Q: The target is the immune protein Tsi6 from Pseudomonas aeruginosa: MTPIEYIDRALALVVDRLARYPGYEVLLSAEKQLQYIRSVLLDRSLDRSALHRLTLGSIAVKEFDETDPELSRALKDAYYVGIRTGRGLKVDLP

The starting design is a 66-residue minibinder: SLSPKEQLKLLQENAKEFKEDRGPKSLVRYSARAAGELAEKVKDPELKRKAEKAEKEFKEALAKMQ

A model of the two together, with the target as the first chain:
Amino acid sequence: MTPIEYIDRALALVVDRLARYPGYEVLLSAEKQLQYIRSVLLDRSLDRSALHRLTLGSIAVKEFDETDPELSRALKDAYYVGIRTGRGLKVDLP
Amino acid sequence: SLSPKEQLKLLQENAKEFKEDRGPKSLVRYSARAAGELAEKVKDPELKRKAEKAEKEFKEALAKMQ
């Protein structure tokens, strides 16, 4: 999967869960961070500094590992895309 | 936007999911708040009572997580 495809998979799951929990602040935060990563992947001129302050990984582990493993995995993969992009590294996920 | 009946239905379904598994604490706290806000906005007495019941159930679940 491409970096954008990982982000879009995570976004689709977050949007689906927000239909069940409208206004849930943890999911709203995840959505905003995913949209930011997506924008940076598409436009190299944007400020990338917030890629070092992503909380998607801690959200996945603390909130969803036990209750929503599918969402947790998608958030971890998207987090990895974000931090490697911010460091200028190649994104190679299995 | 969701109607009050649809909002209540989501809250009742979520309450069923939390009874055995507990769910994340932040989600239970959100659900209690959402149920309380719905109860305050709704004029229909039956819907209001059901939203208040859901709020109480979420608050009880939240208290057990401390």

Where is the site?

A: On Tsi6 it covers the loop Y21, P22, G23 and Y24, the flanking helical residues A19, R20, E25 and V26, and a helical patch of E63, F64, E66 and T67. All structures and binding outcomes here are computed, and none is measured. Each variant is compared with the reference, the best design so far.

Q: What does Y to H at position 30 of the binder do?

A: Y30, in helix 2, has no assignable contacts, because the starting design cannot be placed reliably. The variant ranks far better and becomes the reference. H30 hydrogen-bonds to the backbone of target P22 and rests against target G23 and Y24. Its compact, polar ring probably fits this loop better than tyrosine.

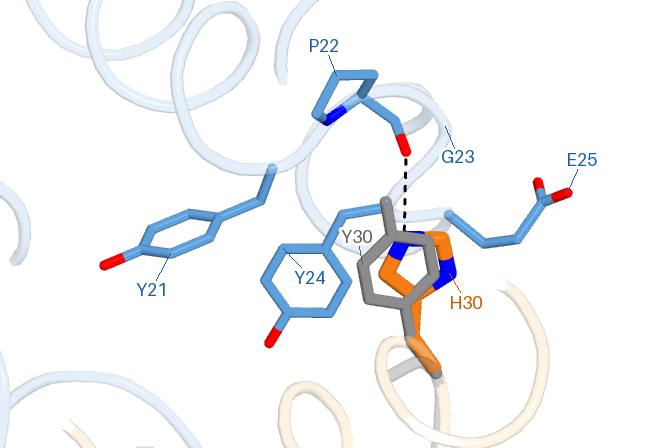
Y to H at position 30, with the old side chain gray, the new one orange, and target Y21 through E25 blue. In every panel, a dashed line is a polar contact in that particular model; the text goes by what most predictions agree on, which may be fewer bonds.

Q: What about R to Y at position 22 with L to W at position 27?

A: Binder R22 grazes target T67, while binder L27 lies against target Y21 and Y24. The pair is predicted to be very harmful and is dropped. No reliable binding position remains. Tryptophan may be too bulky beside those tyrosines, though neither swap is isolated.

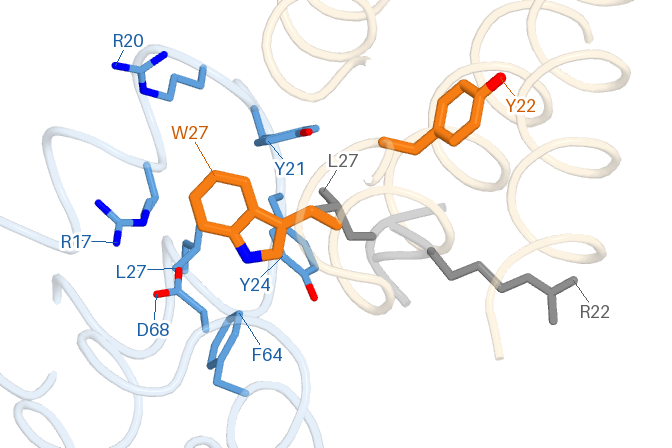
R to Y at position 22 and L to W at position 27, with target residues including Y21, Y24 and F64.

Q: And A to I at position 61?

A: A61, in helix 3, has no consistent target contact. This variant ranks slightly better and is kept. Isoleucine makes no lasting contact either, so the interface does not explain the gain.

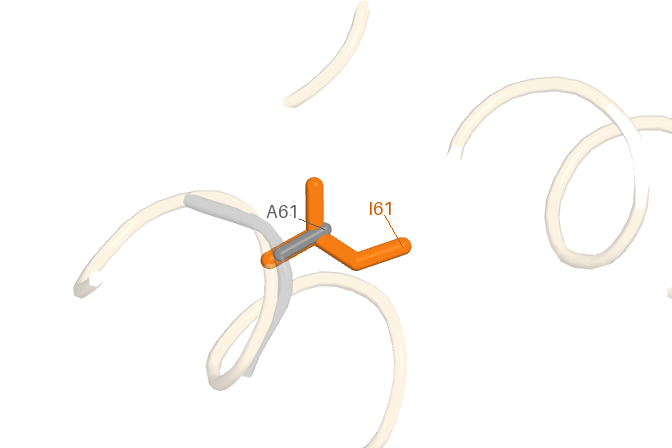
A to I at position 61, with no target residue close enough to draw.

Q: How about E to V at position 17 with G to L at position 23?

A: Binder E17, in helix 1, hydrogen-bonds to target Y21, and G23 in the binder's loop brushes target T67. The variant ranks worse, so the reference stands. V17 loses the bond, L23 only skims T67, and binder R22 gains a salt bridge and other contacts with target E66. Neither swap can be singled out.

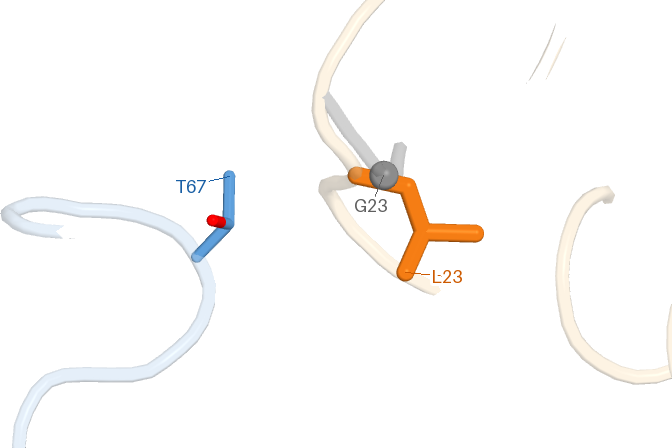
G to L at position 23, beside target T67.

Q: And E to I at position 17 with G to Y at position 23?

A: Starting from the same Y21 bond and light T67 contact, the ranking is about unchanged, and neither swap is kept. The bond again disappears and the R22 salt bridge appears, while Y23 grazes target Y21 and T67. Losing that bond therefore seems insufficient to explain the previous result.

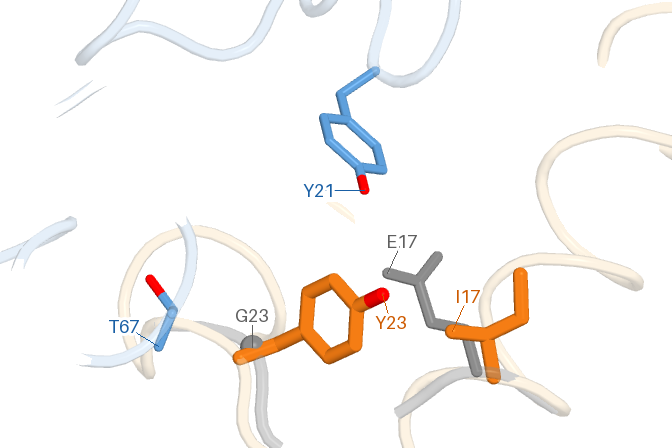
E to I at position 17 and G to Y at position 23, with target Y21 and T67.

Q: What of E to W at position 17 with H to L at position 30?

A: E17 bonds to target Y21, and H30 engages target P22, G23 and Y24. This ranks far worse and is discarded. The binder has no dependable placement, plausibly because leucine's side chain cannot hydrogen-bond, although tryptophan may contribute.

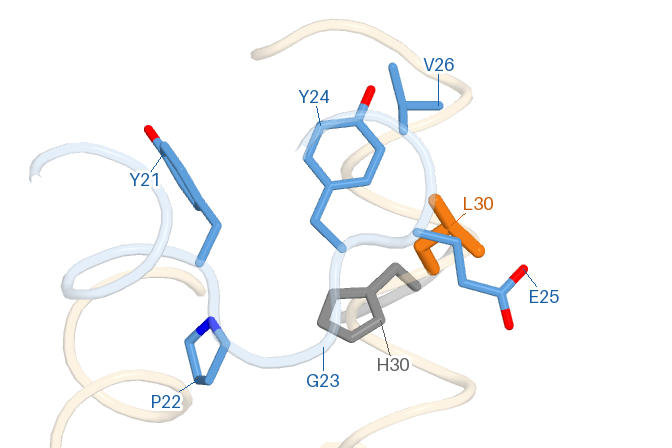
H to L at position 30, with target Y21 through V26.

Q: And E to Y at position 17 with L to Q at position 27?

A: Both old residues touch target Y21, and binder L27 also meets target Y24. The prediction is strongly harmful, leaving the reference in place. The docking becomes uncertain. Polar glutamine may be a poor substitute for leucine against aromatic rings, but Y17 could share responsibility.

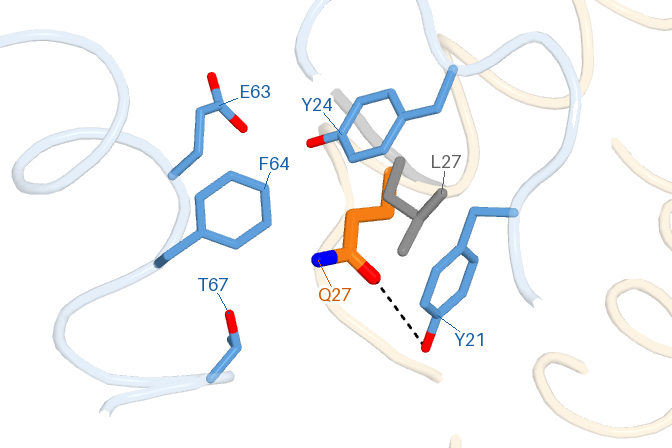
L to Q at position 27, with target Y21, Y24, E63, F64 and T67.

Q: What happens with N to Q at position 14 and H to Y at position 30?

A: N14, in helix 1, bonds to the backbone of target R20 and leans on Y21, while H30 bonds to the backbone of target P22. The variant ranks far worse and is set aside. Like the starting design, it carries Y30 and lacks a reliable placement. That implicates tyrosine without clearing the longer glutamine.

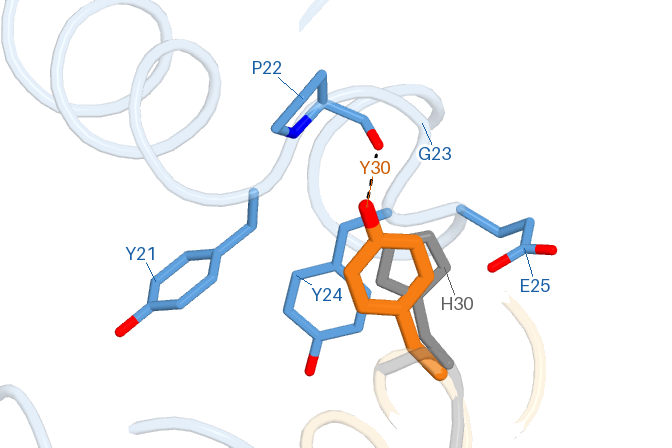
H to Y at position 30, with target Y21 through E25.

Q: How does P to D at position 24 fare?

A: P24, in the binder's loop, sits against target E63, F64 and T67. Replacing it is predicted to be very harmful, so proline stays. D24 hydrogen-bonds to target Y24 but brings negative charge near target E63, which loses its bond to binder S26. Repulsion and lost packing probably outweigh the new contacts that binder N14 and E17 make with target R20.

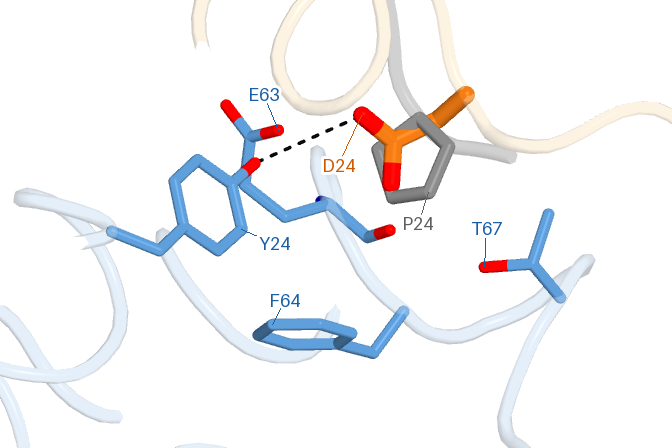
P to D at position 24, with target Y24, E63, F64 and T67.

Q: And D to N at position 21 with R to P at position 22?

A: Binder D21 has no lasting target contact, and R22 only brushes target T67. The pair ranks better and enters the reference. Neither new residue consistently touches Tsi6. Proline might stiffen the binder's loop, but the two effects cannot be separated.

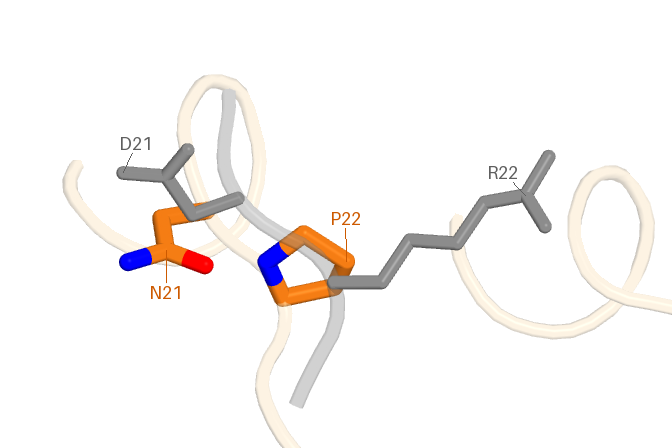
D to N at position 21 and R to P at position 22, with no target residue close enough to draw.

Q: What about E to Q at position 6?

A: E6, in helix 1, has no regular partner on the target. The swap is predicted to be harmless but is not adopted. Q6 has no partner either, and an added bond from binder H30 to the backbone of target Y24 brings no evident benefit.

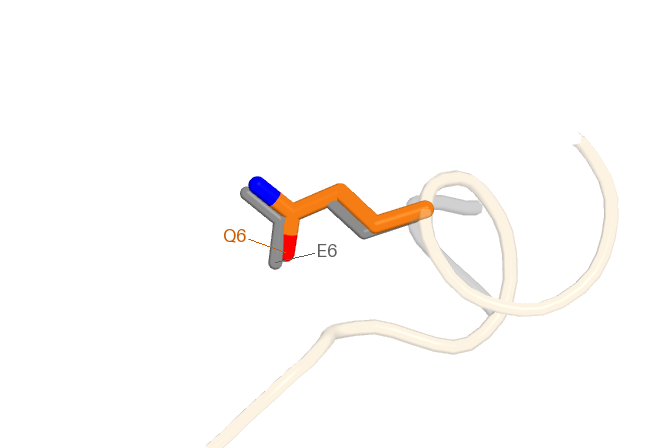
E to Q at position 6, with no target residue within drawing range.

Q: And R to N at position 33?

A: R33, in helix 2, lightly touches target E25. The ranking hardly moves, and arginine stays. N33 loses that contact, and binder P24 stops packing against target E63, suggesting that neither contact matters much.

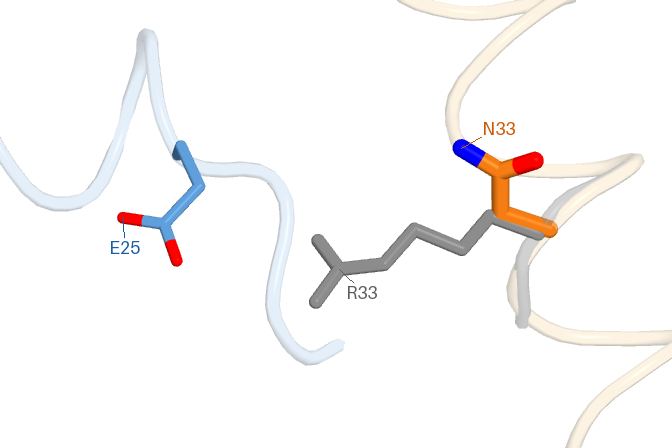
R to N at position 33, beside target E25.

Q: What comes of E to L at position 17 with H to L at position 30?

A: In this reference E17 only grazes target Y21, while H30 still engages target P22, G23 and Y24. The variant ranks far worse and is dropped. No trustworthy complex emerges, as with the earlier L30 variant, again suggesting that histidine matters.

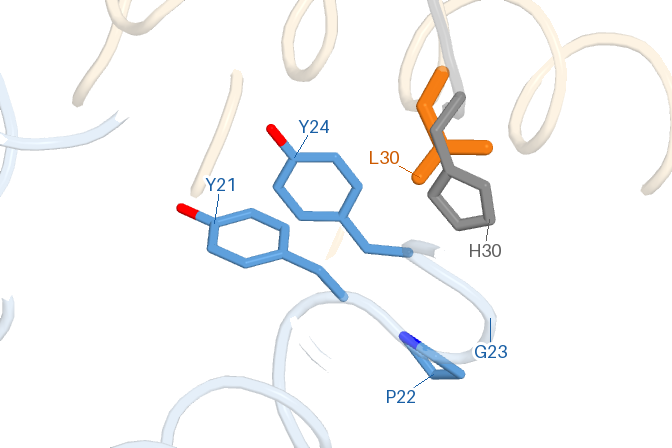
H to L at position 30, with target Y21 through Y24.

Q: And E to Q at position 6 with G to V at position 23?

A: E6 has no consistent contact, and binder G23 skims target T67. Together the swaps are predicted to be helpful, and both are kept. V23 still only skims T67, but binder E17 regains its bond to target Y21, and H30 adds one to the backbone of target Y24. Since Q6 alone is neutral, valine probably contributes, perhaps by shaping the loop.

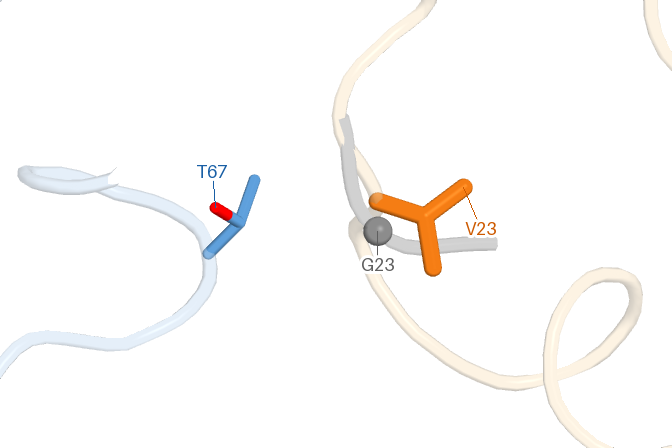
G to V at position 23, beside target T67.

Q: How about L to I at position 2 with R to Y at position 33?

A: L2, near the binder's N-terminus, brushes target P22, and R33 brushes target E25. The variant ranks about level, so the reference holds. I2 keeps its light contact and Y33 does not. Binder P22 now rests on target T67, while H30 loses its Y24 backbone bond. Both swapped positions seem peripheral.

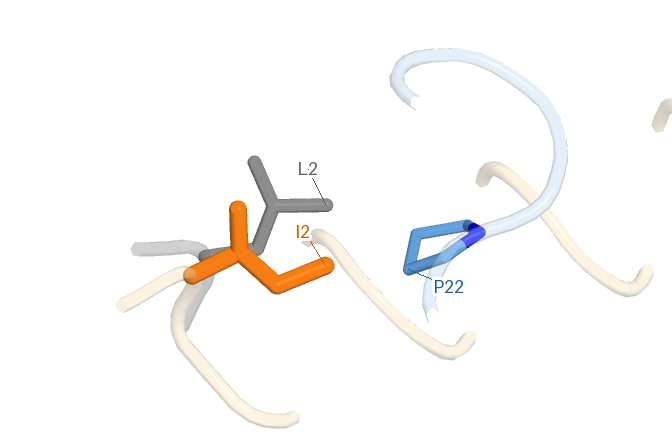
L to I at position 2, beside target P22.

Q: And V to S at position 23?

A: V23 makes marginal contact with target T67. The swap is predicted to be neutral, and valine stays. Serine touches T67 just as lightly, and H30 loses its bond to the backbone of target Y24. Apparently neither that bond nor a hydrophobic residue at position 23 is essential.

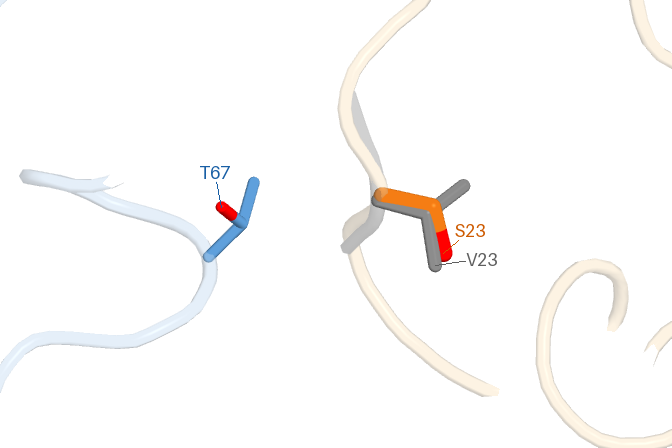
V to S at position 23, beside target T67.

Q: Which design ranks best overall?

A: The one carrying Q6, N21, P22, V23, H30 and I61, which ranks far better than the start and has a confidently predicted interface: SLSPKQQLKLLQENAKEFKENPVPKSLVRHSARAAGELAEKVKDPELKRKAEKAEKEFKEILAKMQ

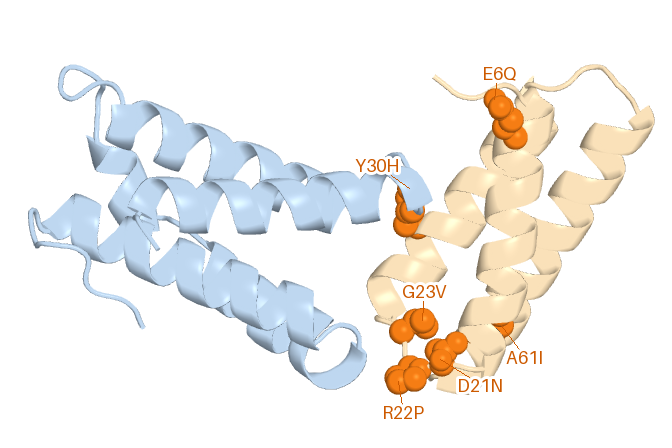
The final complex, with the target pale blue, the binder pale orange, and side chains that differ from the start as orange spheres.

Q: What does Tsi6 want from a binder?

A: The predictions favor histidine at binder position 30, bonding to the backbone of target P22, along with leucine at 27 against target Y21 and Y24, and proline at 24 against target F64 and T67. In support, binder L10 and F18 offer hydrophobic surfaces to target P22 and Y21, respectively. Small polar side chains add hydrogen bonds: N14 to the backbone of target R20, and S26 to target Y24 and E63. Binder E17's bond to Y21 appears dispensable.

In the binder's loop, the predictions prefer N21 with P22, and valine or serine at 23, despite little direct contact. They disfavor tyrosine at 30 and aspartate at 24, near target E63. On the evidence of paired swaps only, they also disfavor leucine at 30 and bulky tryptophan or polar glutamine at 27.